Design review of a minibinder against a gammaproteobacterial cytoplasmic protein

The target was a cytoplasmic protein from Gammaproteobacteria, or possibly one domain of it: MSTQGTYGDPKLMYKLANYRMPFGKHSNALLIDLPVAYLDWFSKKGFPSSELGELMRIVHETKADGMEHWLDRVRNPVSQV

The starting design was a 92-residue minibinder: MTIEEIVDEIAKKLKVEMTPDDDAKEFADPYFGGKGKEGFKNTLKWVLREVNVKLSEEEIEKILPEVMREFARRLKEEGKPKLAEIVLEMLR

All structures and outcomes described here were computed rather than measured, with each effect judged at the interface of a predicted complex.

For binding to the target, the first change, F32->N in the binder's second helix, was predicted to be severely detrimental. F32 had only grazed the target's G24, yet with asparagine there the binder could not be placed on the target with confidence. So light a contact did not explain the loss, and the ring may instead have supported the binder's own fold. The starting design remained the current lead.

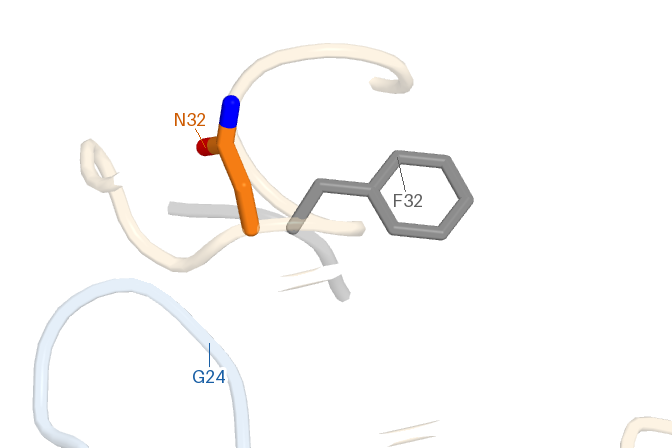
F32->N is overlaid on the earlier design's pose beside target G24, with the old side chain gray, the new one orange and target residues blue, as in all close-ups. These views use one predicted model apiece and draw its polar contacts as dashes; the text counts only contacts that most of the models share.

Note on Y31->E, also in the second helix: predicted binding went down sharply. The tyrosine had rested against the target's F23, W41 and F42, while its backbone hydrogen-bonded to that of target G24. The glutamate variant found no reliable binding position, probably because a charged carboxylate was a poor substitute for a ring among aromatic side chains. The change was dropped.

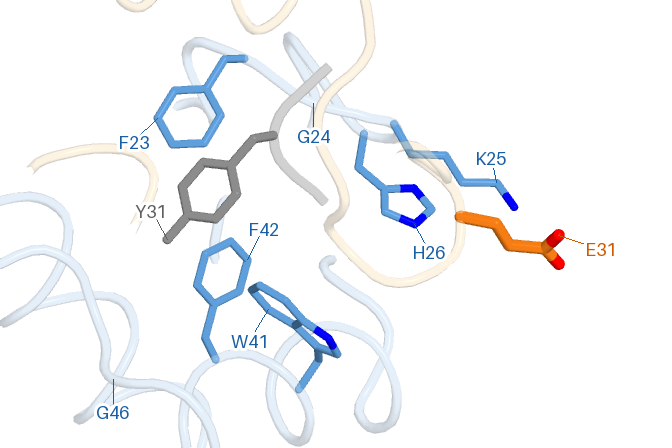
Y31->E is overlaid on the earlier design's pose, with target residues including F23, G24, W41 and F42.

Under T43->A, in the third helix, the modelled affinity of this binder moved upward. Threonine had made only glancing contact with the target's F23, whereas alanine settled against it. Removing a branched, partly polar side chain plausibly let the ring fit more closely against the helix. This variant became the current lead.

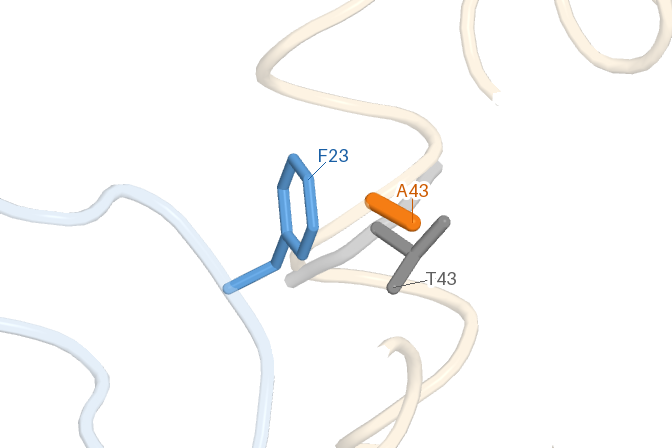
T43->A is shown beside target F23.

For binding to the target, E26->D in the second helix was computed to be roughly neutral. Glutamate and aspartate alike just brushed the target's W41, so shortening the side chain while keeping its charge apparently altered little. The current lead kept E26.

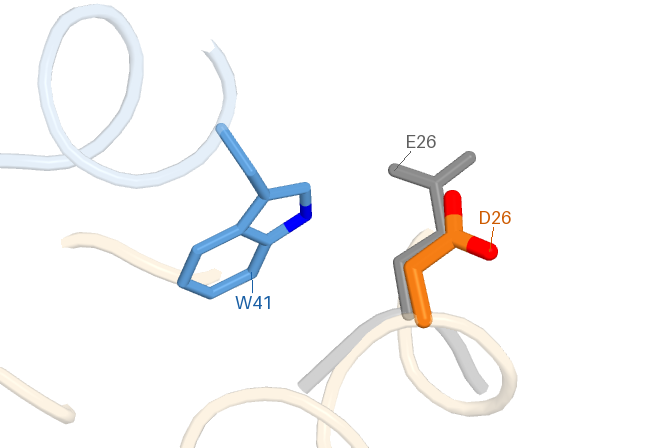
E26->D is shown beside target W41.

Note on P30->N, in the second helix: predicted binding went up by a large margin. Proline had lain against the target's W41 and F42, with a backbone hydrogen bond to target Y38. Asparagine preserved all of this, packed against Y38 too, and added a hydrogen bond to target K25. Nearby, the binder's E26 gained a hydrogen bond to W41, and both E26 and F27 gained packing against that ring.

An amide can form side-chain hydrogen bonds that proline cannot, which seemed to suit a spot where the target's aromatic patch met a polar loop. Releasing proline's constraint on the backbone may also have helped the neighboring residues settle. The change joined A43 in the current lead.

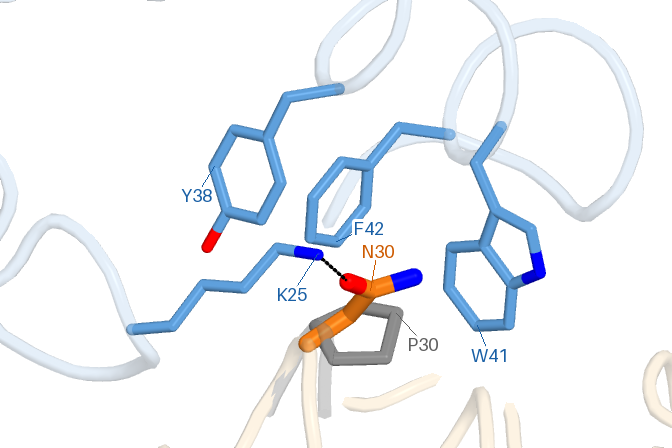
P30->N is shown with target K25, Y38, W41 and F42.

Under F27->S, in the second helix, the expected affinity hardly moved. Serine still lay against the target's W41, as phenylalanine had. The binder's L14 gained contact with target F23, and its D29 formed a backbone hydrogen bond with target K25. In exchange, the binder lost the hydrogen bond from E26 to target W41, along with the packing of N30 and Y31 against target F42 and F23, respectively. The gains and losses may have cancelled, and the change was not adopted.

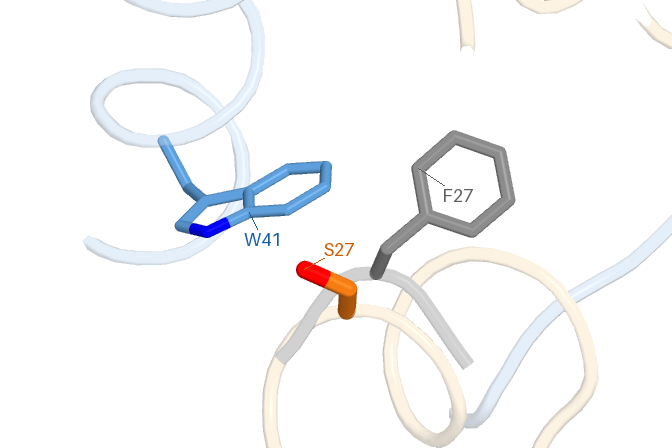
F27->S is shown beside target W41.

For binding to the target, A43->K in the third helix was predicted to be strongly detrimental. Lysine still met the target's F23, but packing was lost between binder K13 and target S49, binder N30 and target F42, and binder Y31 and target P48. Since alanine had also outperformed threonine, the likely reading was that this position had little room, and that a long, charged side chain disturbed the surrounding fit. A43 stayed.

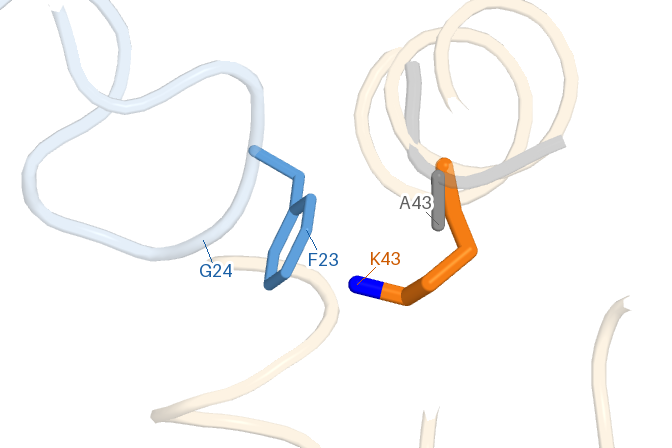
A43->K is shown with target F23 and G24.

Note on W46->E, in the third helix: computed binding fell steeply. The tryptophan had spanned the target's P22, F23, P48 and L52, while glutamate reached only P22 and F23. The binder also lost hydrogen bonds from K13 and K15 to the target backbone at S49 and F47, and its N30 came away from target F42. The broad indole ring appeared to bridge a nonpolar surface that a smaller, charged group could not cover. W46 was retained.

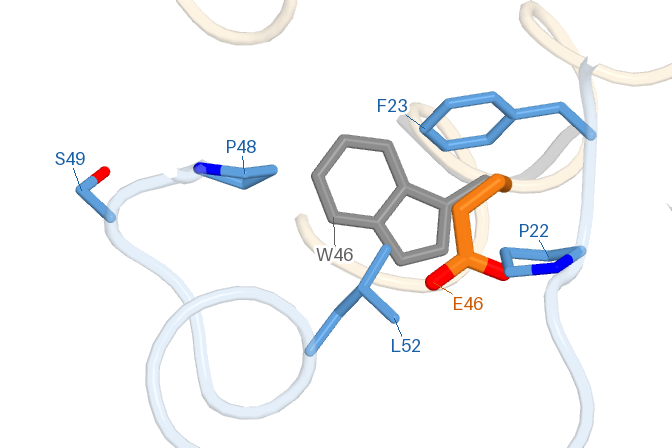
W46->E is shown with target P22, F23, P48, S49 and L52.

Under D23->E, in the loop before the second helix, the predicted affinity moved upward. Both acids formed a salt bridge with the target's K45. With glutamate, binder K15 gained packing against target G46 and binder D29 gained a backbone hydrogen bond with target K25, although binder K13 let go of target S49 and binder Y31 of target P48. The extra methylene may have allowed the salt bridge to hold while the binder seated itself a little differently. E23 was carried forward with N30 and A43.

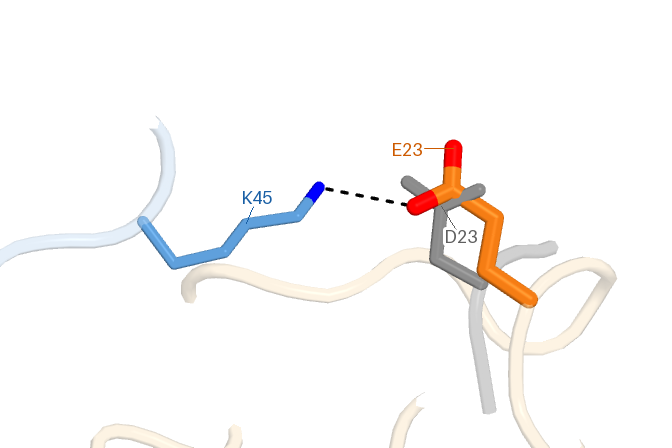
D23->E is shown beside target K45.

For binding to the target, the loop change T19->V was modelled as detrimental. Threonine had skimmed the target's W41 and K45, and valine packed against both. However, binder K15 lost its contact with target G46, and binder E26 no longer rested on W41. A more hydrophobic side chain thus seemed to improve its own packing at the expense of other residues, and the current lead kept T19.

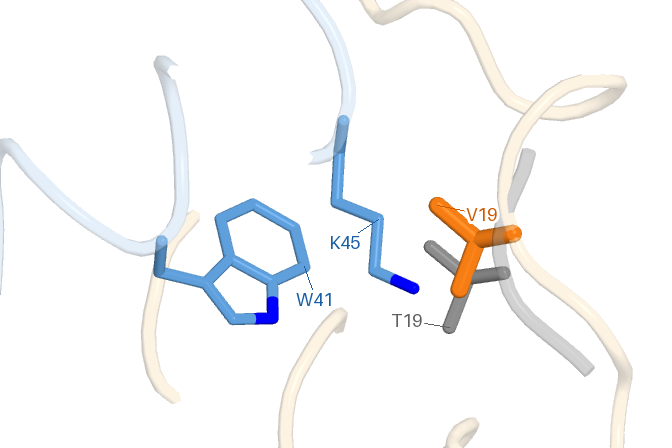
T19->V is shown with target W41 and K45.

Note on K35->D, in the loop after the second helix: predicted binding stayed about where it was. Lysine had been in marginal contact with the target's G24 and S27, and aspartate made no consistent contact at all. That a charge reversal mattered so little suggested a position at the fringe of the interface. The change was not kept.

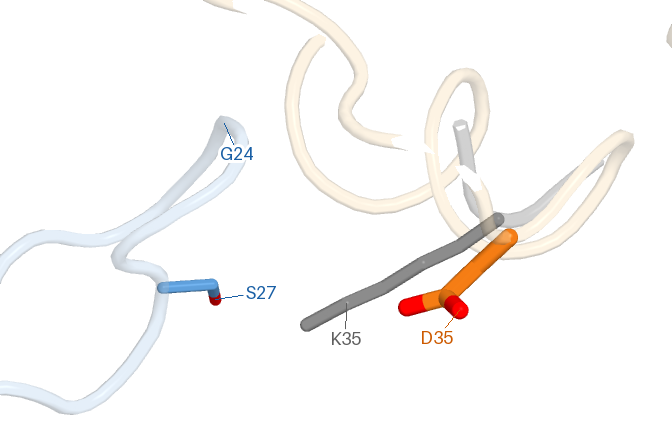
K35->D is shown with target G24 and S27.

Under G33->F, in the same loop, the computed affinity moved downward. The new ring lay against the target's G24 and K25, which glycine had scarcely reached, but binder K15 lost its packing against target G46. That stretch of target loop may have offered little reward for a large hydrophobic group, or the binder's loop may have needed glycine's flexibility. G33 remained.

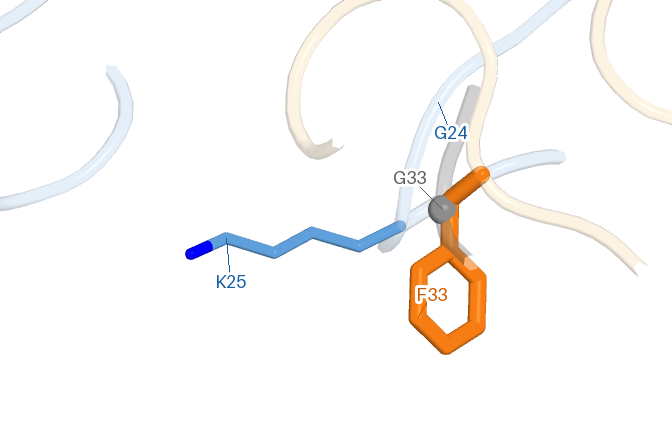
G33->F is shown with target G24 and K25.

For binding to the target, the loop change K15->T was predicted to be detrimental. Lysine had packed against the target's G46 and hydrogen-bonded to the backbone of its F47. Threonine only grazed target K45 and G46. It was presumably too short to reach the backbone as lysine had, and the step left the current lead unchanged.

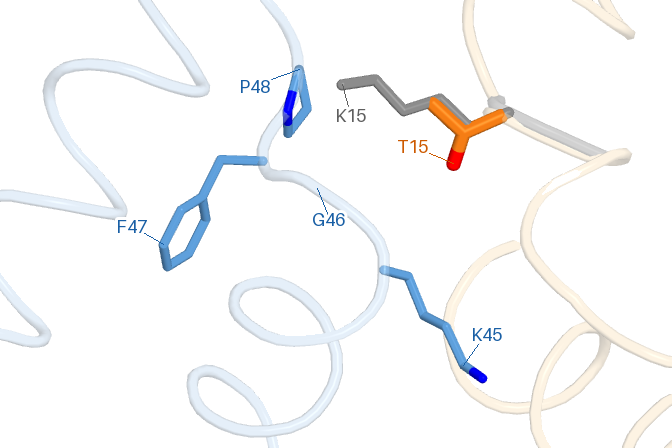
K15->T is shown with target K45, G46, F47 and P48.

Note on F27->E, in the second helix: modelled binding went down a long way. Glutamate maintained the packing against the target's W41. Binder K13 regained its backbone hydrogen bond and packing with target S49, and binder L14 met target F23, while binder K15 and Y31 lost their packing against target G46 and F23, respectively.

These mixed shifts did not account for so large a drop. Serine had been tolerated here, albeit in an earlier lead, so the cause was more plausibly a negative charge held against the tryptophan than the missing phenyl ring. F27 was kept.

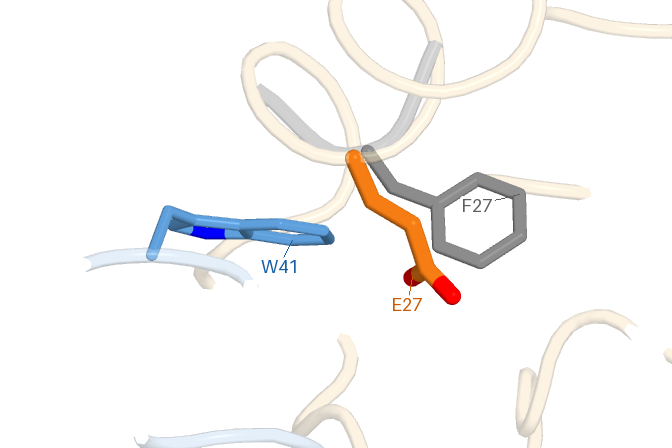
F27->E is shown beside target W41.

Under D29->E, in the second helix, the expected affinity was essentially unmoved. Either residue hydrogen-bonded through its backbone to the backbone of the target's K25, which probably explained why side-chain length made little difference. The current lead kept D29.

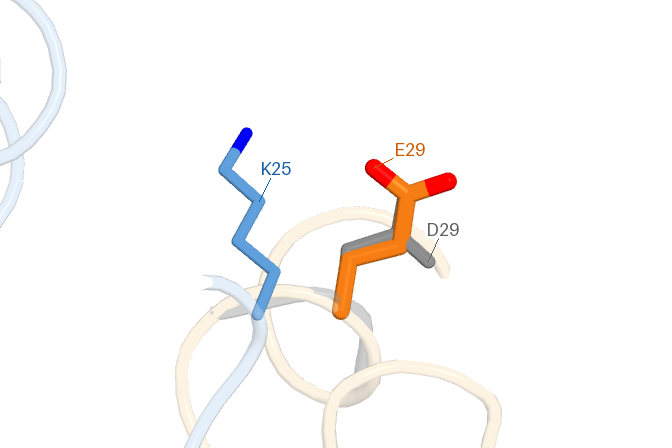
D29->E is shown beside target K25.

For binding to the target, Y31->A in the second helix was computed to be highly detrimental. Alanine preserved the backbone hydrogen bond with the target's G24 but gave up the packing against its F23, W41 and F42. Hydrogen bonds from binder D29 to target K25 and from binder E50 to target S50 also disappeared, and a new contact between binder L14 and target F23 did not compensate. Together with the glutamate result, this pointed to the aromatic side chain as the important part of Y31, which stayed in place.

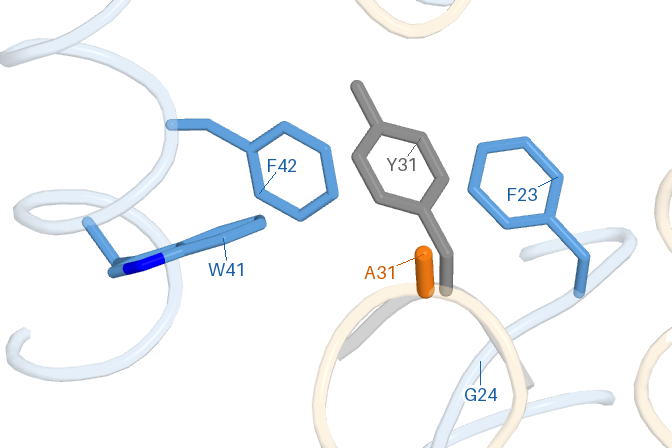
Y31->A is shown with target F23, G24, W41 and F42.

Note on F32->G, in the second helix: predicted binding dropped heavily. Glycine brushed the target's G24 just as phenylalanine had. Binder F27 came off target W41, while binder K13 gained a backbone hydrogen bond and packing with target S49 and binder L14 reached target F23. Direct contact again failed to explain the result. The losses with both asparagine and glycine suggested that F32 helped hold the binding helix in shape, and it was retained.

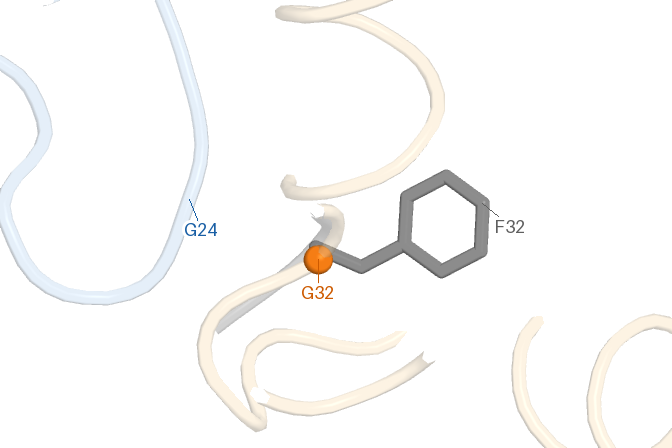
F32->G is shown beside target G24.

Under E23->Q, in the loop before the second helix, the modelled affinity moved downward. The salt bridge with the target's K45 became a hydrogen bond, binder K15 lost its packing against target G46, and binder D29 lost its backbone bond with target K25. Glutamine is close to glutamate in size but neutral, so the comparison implied that charge mattered here as well as reach. E23 was kept.

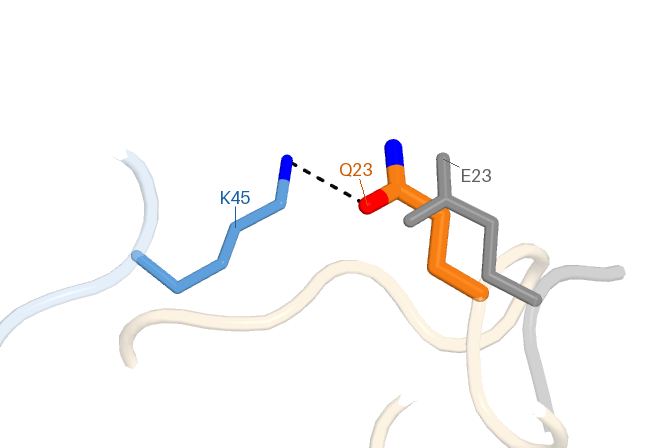
E23->Q is shown beside target K45.

The best design overall carried D23->E, P30->N and T43->A. It was predicted to bind far better than the starting design, and its interface was modelled with confidence.

Its sequence was: MTIEEIVDEIAKKLKVEMTPDDEAKEFADNYFGGKGKEGFKNALKWVLREVNVKLSEEEIEKILPEVMREFARRLKEEGKPKLAEIVLEMLR

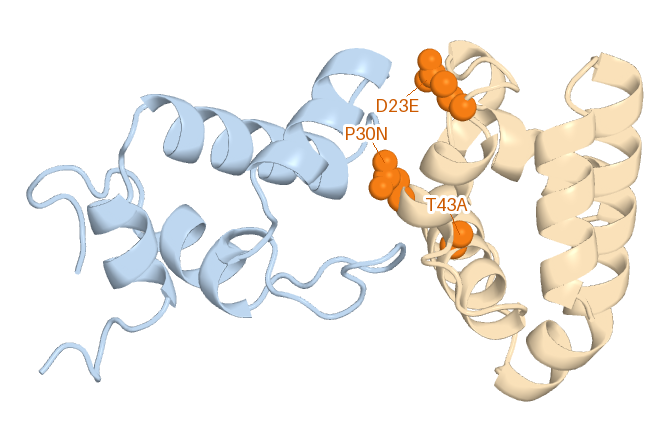
The whole final complex is shown with the target in pale blue, the binder in pale orange and the side chains that differ from the start as orange spheres.

Taken together, the predictions favored large aromatic side chains against this target's nonpolar surface: binder Y31 on target F23, W41 and F42, and binder W46 across target P22, F23, P48 and L52. Around them, binder E26 and F27 lay against target W41, and binder N42 against target F23. A small side chain, alanine, did best at binder position 43, also beside F23.

Among the polar contacts, the predictions favored asparagine at binder position 30 to engage target K25 and Y38, a long acidic side chain at 23 to pair with target K45, and lysine at 15 to reach the backbone of target F47. Binder E50 hydrogen-bonded to target S50, but was never varied. The substitutions tried at binder positions 26, 29 and 35 made little difference.

The predictions argued against removing the rings at binder positions 31 and 46, placing an acid at 27 or lysine at 43, and neutralizing 23. They also disfavored adding hydrophobic contact through valine at 19 or phenylalanine at 33, and they favored keeping the binder's F32 even though it hardly met the target.